# Reshaping a nanobody against a Pleosporales cupredoxin

The target, a cupredoxin from Pleosporales: MFSSTLVALAALPLAFAQYYPQANATSTYAPSASGTAAPAVQTVTVGLGGLIFTPDTIHAKAGEKIAFEFYPKNHSVVQADFDNPCNPSDNAIFSGFFPTTAPGPNEKTFEITVKDDKPIWLYCAALLPSPHCAQGMVAVINPP

The starting nanobody: EVQLVESGGGLVQAGGSLRLSCVASGIIFDDDTMAWYRQPPGNERDWVATISDSETDYADSVKGRFTVSRDNAKNTLYLQMNSLEPEDTATYYCWDNDDLIWGQGTLVTVSS

Predicted starting complex, target first:
């Protein structure tokens, strides 16, 4: 019986990482709004032009941030284990779903901070019109 | 704690029908995308059907024979399985795609 394969960070969950003027929870974005200078923030589009992350291979150092922008129709970012694709890992990164009206992007984004140089395997968990992950909607941060 | 509990599995002869139910507790799933998966003995878990709002989709192997539906007032997801074949033998799992939660599974055995 699964009693919660779910992410404890469900907390984050629902929620998305967002931008805010301050307070925070996310979607409207970040600590800030990321205007940090950070050249340390990379943007990945999710669903622009098809069932695809662009780029689908990301290189980032610890401390760098990756912001995911969502495009029509409905997509997500979920972490999987390498040897169990299309299924969430324990304590997986999980953005929730971002239904988006054309042309996009969604006004809300999802942002993560990379913690180390280990690979992070990602996929979209949307299941309509058919499972997106089975159609190749996957990405990797810091491939081995 | 959120739980999904399947029921309705059992032994049925080829050509027969079963209806599986999946009851959620701890959440109300009325707008969630829900799915059925199955795991044949000794094999990996395979996707069977998805429902989101009124939109549904099915694996090719079950199209025309299986119907997914839900009753939001009862917080219950259903899978009507008709014209069952021995190849449909599996443990069937309910999946809440929005919360990433599996049910416990219910075994369906189709004998010839």
């Amino acid at each position: 019986m699964f009693s919660s394969t779910l992410v404890a960070l469900a907390a984050l969950p629902l929620a998305f990482a967002q931008y805010y003027p301050q307070a925070n929870a996310t979607s409207t974005y970040a600590p800030s709004a990321s205007g940090t200078a950070a050249p340390a923030v990379q943007t990945v589009t999710v669903g622009l032009g098809g069932l695809i992350f662009t780029p689908d291979t990301i290189h980032a150092k610890a401390g760098e941030k990756i912001a995911f922008e969502f495009y029509p129709k409905n997509h997500s970012v979920v972490q999987a284990d390498f040897d169990n694709p299309c299924n969430p890992s324990d304590n997986a990164i999980f953005s929730g779903f971002f239904p988006t009206t054309a042309p996009g992007p969604n006004e809300k984004t999802f942002e993560i901070t990379v913690k180390d140089d280990k690979p992070i395997w990602l996929y979209c968990a949307a299941l309509l019109p058919s499972p997106h992950c089975a159609q190749g909607m996957v990405a990797v941060i810091n491939p081995p | 704690e959120v739980q999904l509990v399947e029921s309705g599995g059992g032994l049925v002869q080829a050509g027969g029908s079963l209806r599986l139910s999946c009851v959620a507790s701890g959440i109300i799933f009325d707008d969630d995308t829900m799915a059925w998966y199955r795991q044949p003995p000794g094999n990996e878990r395979d996707w069977v059907a998805t429902i989101s709002d009124s939109e549904t989709d099915y694996a090719d192997s079950v199209k025309g024979r299986f119907t997914v539906s839900r009753d939001n007032a009862k917080n219950t997801l259903y899978l009507q399985m008709n014209s069952l074949e021995p190849e449909d033998t599996a443990t069937y799992y309910c999946w809440d795609n929005d919360d990433l939660i599996w049910g416990q599974g219910t075994l369906v055995t189709v004998s010839s």

Our site lay in the target's loops: Val78, Pro88, Phe94, Phe97 and the stretch from Ala125 to Pro131, a largely nonpolar surface. Nanobody residues are numbered sequentially along the chain. Every structure and outcome here was computed, and none was measured. The starting nanobody, our first working design, had no reliable pose on the target.

## Round 1: N97V

We began in CDR3, replacing the binder's Asn97, which had no contacts we could assign, with nonpolar valine. The variant came out behind in the prediction. It also lacked a reliable pose, so contacts could not explain why.

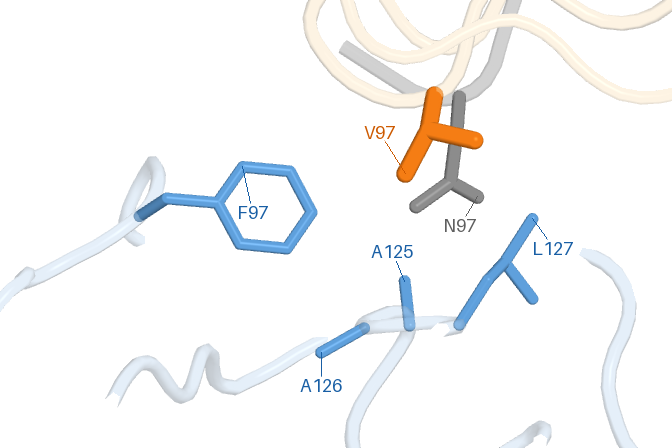
N97V near target Phe97 and Ala125 to Leu127, with the old side chain gray, the new one orange and target residues blue. Each close-up shows one of several predicted models, with close polar atoms joined by dashes; a bond that most other predictions lack is treated as absent in the text.

## Round 2: D30E

Asp30 in CDR1, likewise without known partners, became glutamate. The prediction came out about level. Lengthening the acid left the pose unresolved, and we kept the starting design.

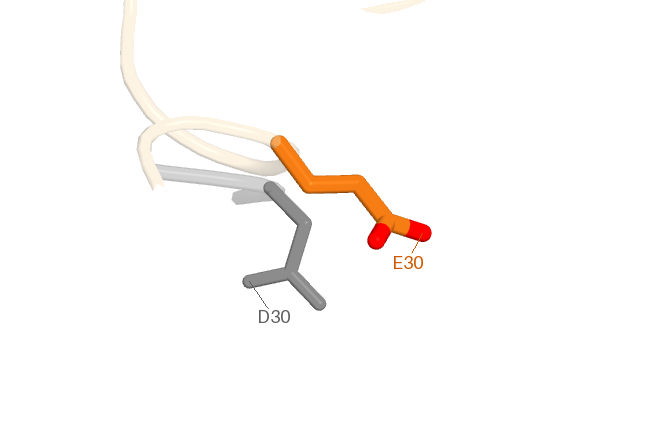
D30E, with no target residue close enough to be drawn.

## Round 3: D57G and N97D

Next, Asp57 in CDR2 became glycine and Asn97 in CDR3 became aspartate, neither having established contacts. The pair came out behind in the prediction. With the pose still uncertain, neither mutation could be singled out.

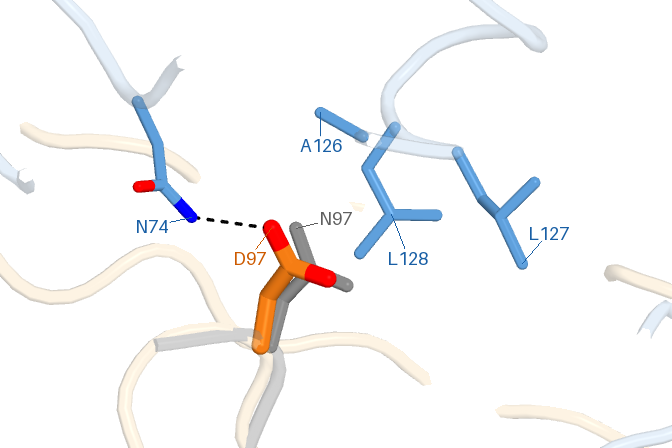
N97D near target Asn74 and Ala126 to Leu128.

## Round 4: D98T

Asp98 in CDR3, also without assigned contacts, became threonine. This came out far ahead in the prediction and became the working design. A credible pose emerged, with Thr98 grazing the target's Phe94 and Phe97. Such light contact suggests that the gain came less from new packing than from removing a charge beside nonpolar rings.

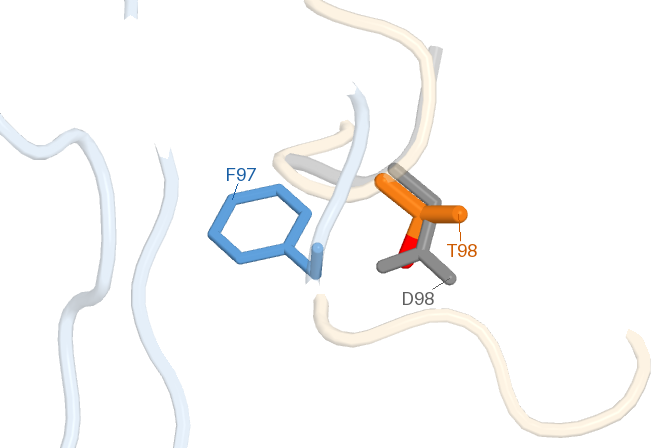
D98T beside target Phe97.

## Round 5: W95T and L100V

Two CDR3 side chains shrank: Trp95, which rested on target Pro88, to threonine, and Leu100, which lay against target Val78, Pro88 and Phe94, to valine. The prediction put the variant far behind, and the pose became unreliable. Lost nonpolar packing was a plausible cause, though we could not divide the blame.

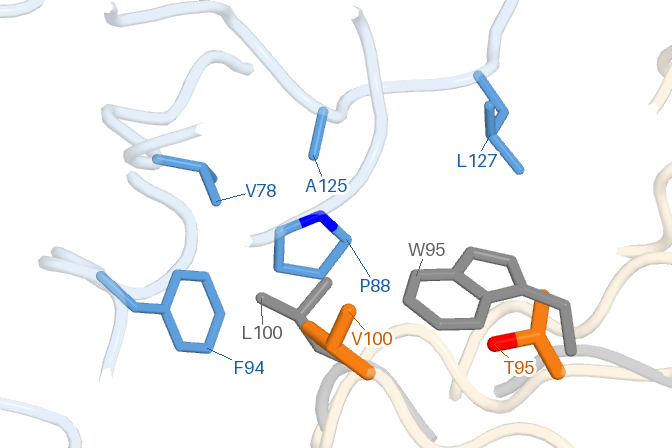
L100V and W95T near target Val78, Pro88, Phe94 and Leu127.

## Round 6: L100I

Leu100 alone, set against those same three target residues, became isoleucine. This came out far behind in the prediction, with no dependable pose. Isoleucine matches leucine in size but branches nearer the backbone, so shape probably mattered here beyond simple greasiness.

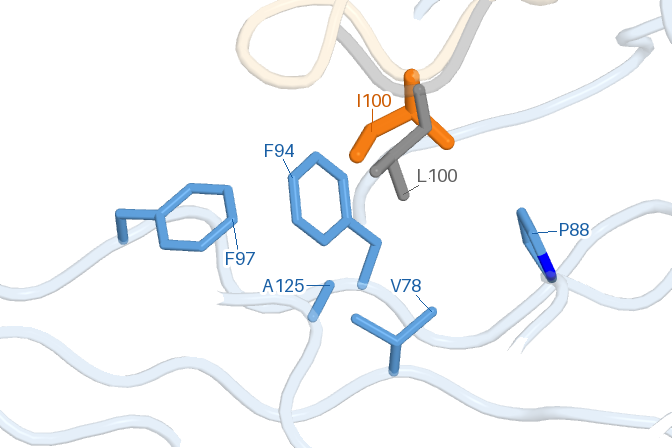
L100I among target Val78, Pro88, Phe94 and Phe97.

## Round 7: N97E and I101M

The binder's Asn97, which hydrogen-bonded to the backbone of target Ala125 and leaned on target Leu127, became glutamate. Its CDR3 neighbor Ile101, without a lasting contact, became methionine. Together they fell far behind in the prediction and lost a clear pose. Glutamate lacks asparagine's side-chain hydrogen-bond donor, a possible cause, although methionine may have contributed.

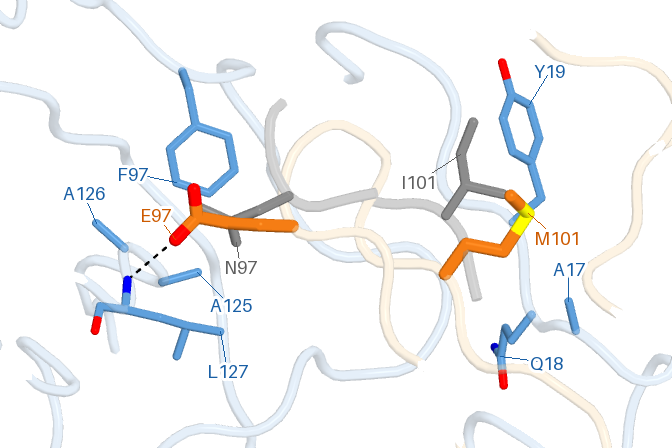
N97E and I101M near target Phe97 and Ala125 to Leu127.

## Round 8: T50R and L100T

Thr50 in CDR2, nestled against target Leu127 and Leu128, became arginine, while Leu100 in its nonpolar patch became threonine. The result came out far behind in the prediction. No trustworthy pose remained. Both mutations added polarity against hydrocarbon, so either could have been responsible.

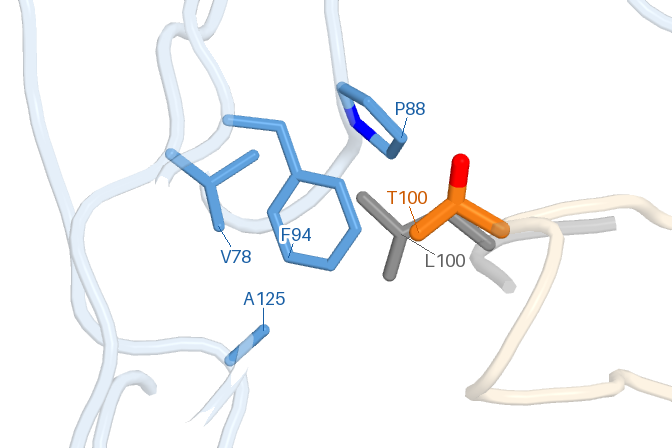
L100T near target Val78, Pro88 and Phe94.

## Round 9: S52K and T98Y

Ser52 in CDR2, which brushed target Leu128, became lysine, and Thr98, at the edge of the target's two phenylalanines, became tyrosine. In the prediction, these came out far behind. The pose shifted: Lys52 lay against target Leu128, Tyr98 skimmed only target Phe94, and binder Asn97 met target Phe97. The added contacts did not explain the loss; perhaps the bulkier side chains displaced a better fit.

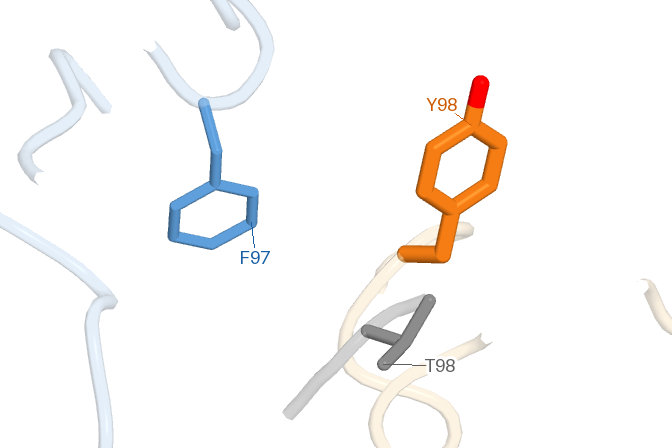
T98Y beside target Phe97.

## Round 10: W95Q and D99R

In CDR3, Trp95, resting on target Pro88, became glutamine, and Asp99, without a steady partner, became arginine. The pair came out ahead in the prediction, and we carried both forward.

The binder moved, bringing framework Trp47 against target Leu127. Gln95 lightly touched that leucine, and Arg99 grazed target Phe94. Tryptophan at 95 was evidently dispensable in this combination, but neither mutation could claim the gain alone.

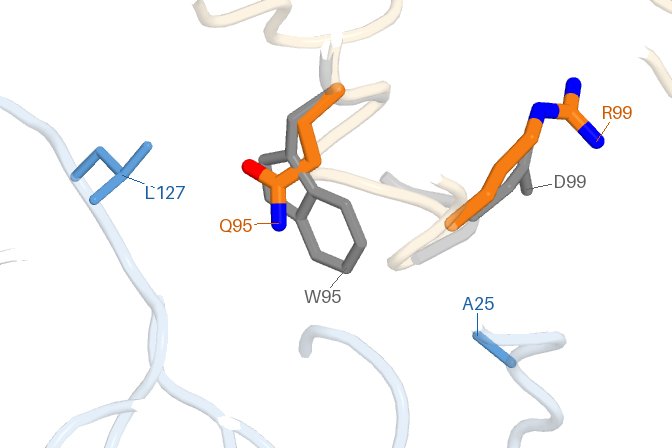
W95Q and D99R near target Ala25 and Leu127.

## Round 11: R99M

Arg99, just reaching target Phe94, became methionine. That came out behind in the prediction. Methionine kept the same faint contact, so the contacts gave no explanation. Arginine's charge may have suited the acid-rich binder or a position facing water.

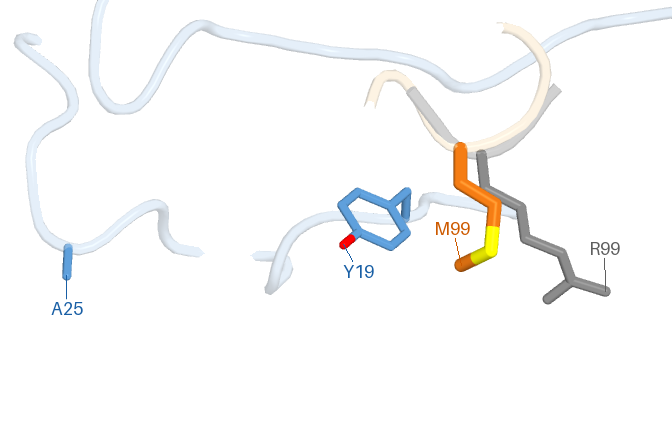
R99M near target Tyr19 and Ala25.

## Round 12: E55V and N97W

Glu55 in CDR2, lying along target Leu128, became valine. Binder Asn97, still bonded to target Ala125 and touching Leu127, became tryptophan. The prediction left this variant far behind, without a convincing pose. Tryptophan may have crowded out the backbone hydrogen bond, though valine's share was unknown.

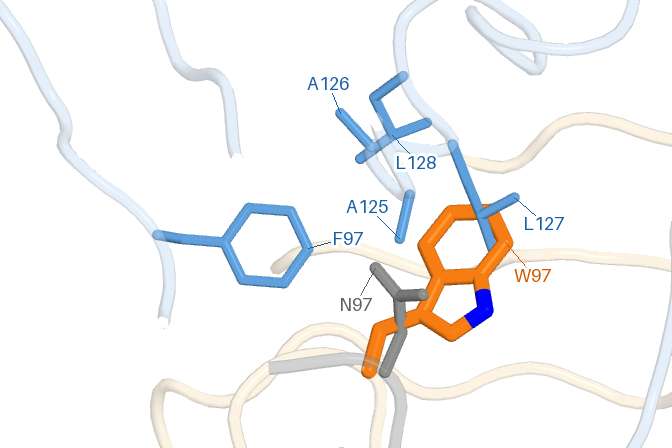
N97W near target Phe97 and Ala125 to Leu128.

## Round 13: T33E

Thr33 in CDR1, in slight contact with target Leu128, became glutamate. It came out far behind in the prediction. Glu33 hydrogen-bonded to the backbone of target Leu127 and pressed against both target leucines, but the pose shifted and binder Trp47 lost Leu127. The new bond probably could not repay the lost packing and the cost of putting a charge among leucines.

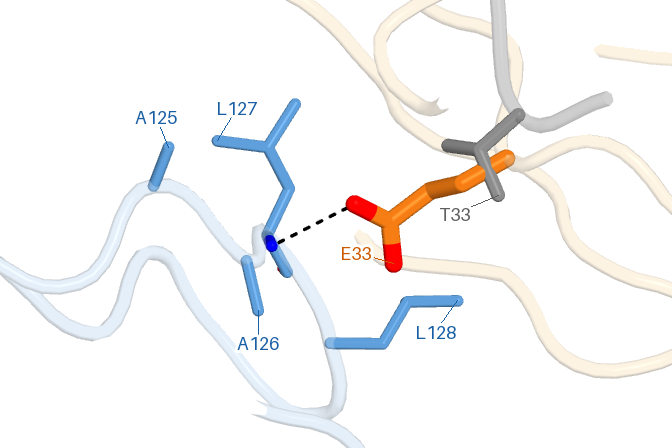
T33E beside target Ala125 to Leu128.

## Round 14: D57G

Asp57 in CDR2, which sat against target Ser130, became glycine, this time alone. The variant came out ahead in the prediction and became the working design.

Gly57 only brushed target Leu128 and Pro129. As the pose shifted, framework Tyr37 met target Leu127, and Trp47 moved from that leucine to Ser130. Removing the side chain likely let the target loop settle against the framework. Round 3 had included this mutation, but alongside N97D and before any pose was established.

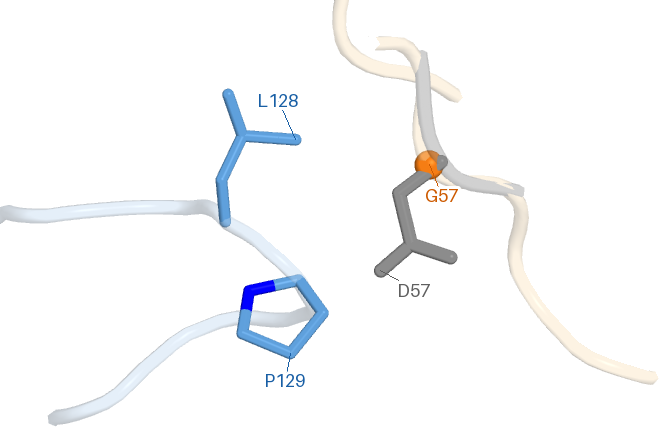
D57G beside target Leu128 and Pro129.

## Round 15: G57K and L100I

Gly57, skimming target Leu128 and Pro129, became lysine, and Leu100, against target Val78, Pro88 and Phe94, became isoleucine. These came out far behind in the prediction. In the shifted pose, Lys57 pressed on Leu128 and Pro129, while Ile100 kept Pro88 and Phe94 but lost Val78. That loss fitted the shape argument from round 6, though lysine's bulk may also have hurt.

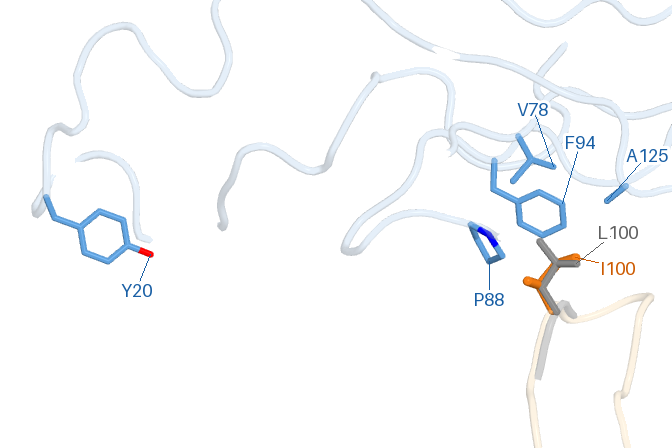
L100I near target Val78, Pro88 and Phe94.

## Round 16: G57D and R99D

Gly57, beside target Leu128 and Pro129, and Arg99, grazing target Phe94, both returned to aspartate. The prediction placed the pair far behind. Asp57 hydrogen-bonded to target Ser130, and Asp99 still brushed Phe94. However, binder Tyr37 lost target Leu127, and Trp47 slid back from Ser130 to Leu127. Undoing round 14's framework contacts probably contributed, as may the charge reversal at 99.

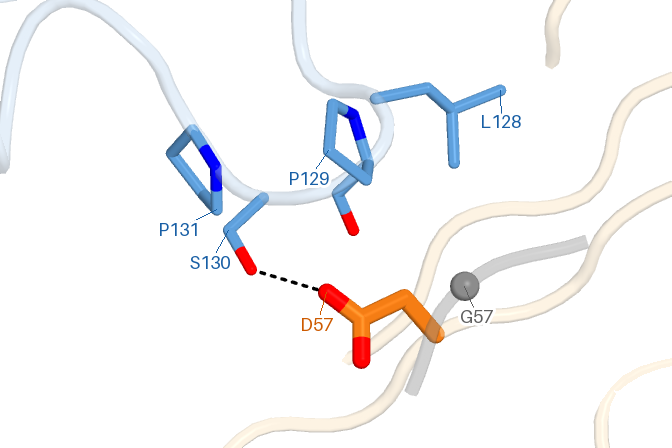
G57D beside target Leu128 to Pro131.

## What this target wants

The best design came from round 14 and carried D57G, W95Q, D98T and D99R: EVQLVESGGGLVQAGGSLRLSCVASGIIFDDDTMAWYRQPPGNERDWVATISDSETGYADSVKGRFTVSRDNAKNTLYLQMNSLEPEDTATYYCQDNTRLIWGQGTLVTVSS

It came out far ahead of the start in the prediction, with a confidently modelled interface.

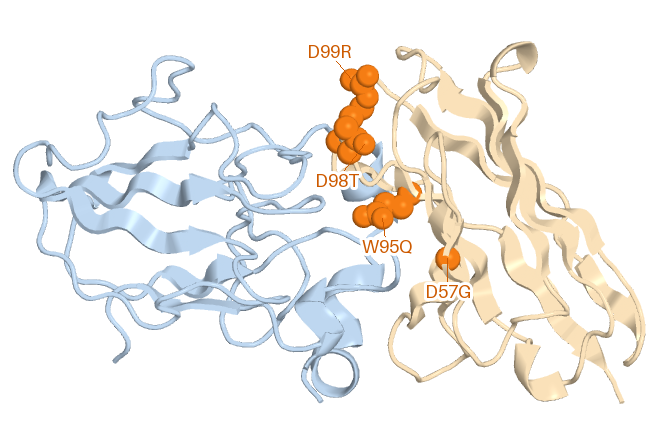
The final complex, with the target pale blue, the binder pale orange and side chains that differ from the start as orange spheres.

The predictions favored two areas of nonpolar contact. In one, the binder's Leu100 covered target Val78, Pro88 and Phe94, and even isoleucine was a poor substitute. In the other, the binder surrounded the target's leucine-bearing loop: aromatic Tyr37 met Leu127, Trp47 met Ser130 and Pro131, compact Thr50 touched both leucines, and Glu55 lay along Leu128. The binder's Asn97 added a small, neutral amide that bonded to the backbone of target Ala125, and every variant replacing it fell behind.

Around those contacts, the predictions favored glycine at binder position 57, small uncharged threonine at 98, and arginine at 99, adopted together with glutamine at 95. They argued against acids at 33, 57 and 98, against branching near the backbone at 100, and against extra bulk or hydrogen bonds that came at the expense of the surrounding fit.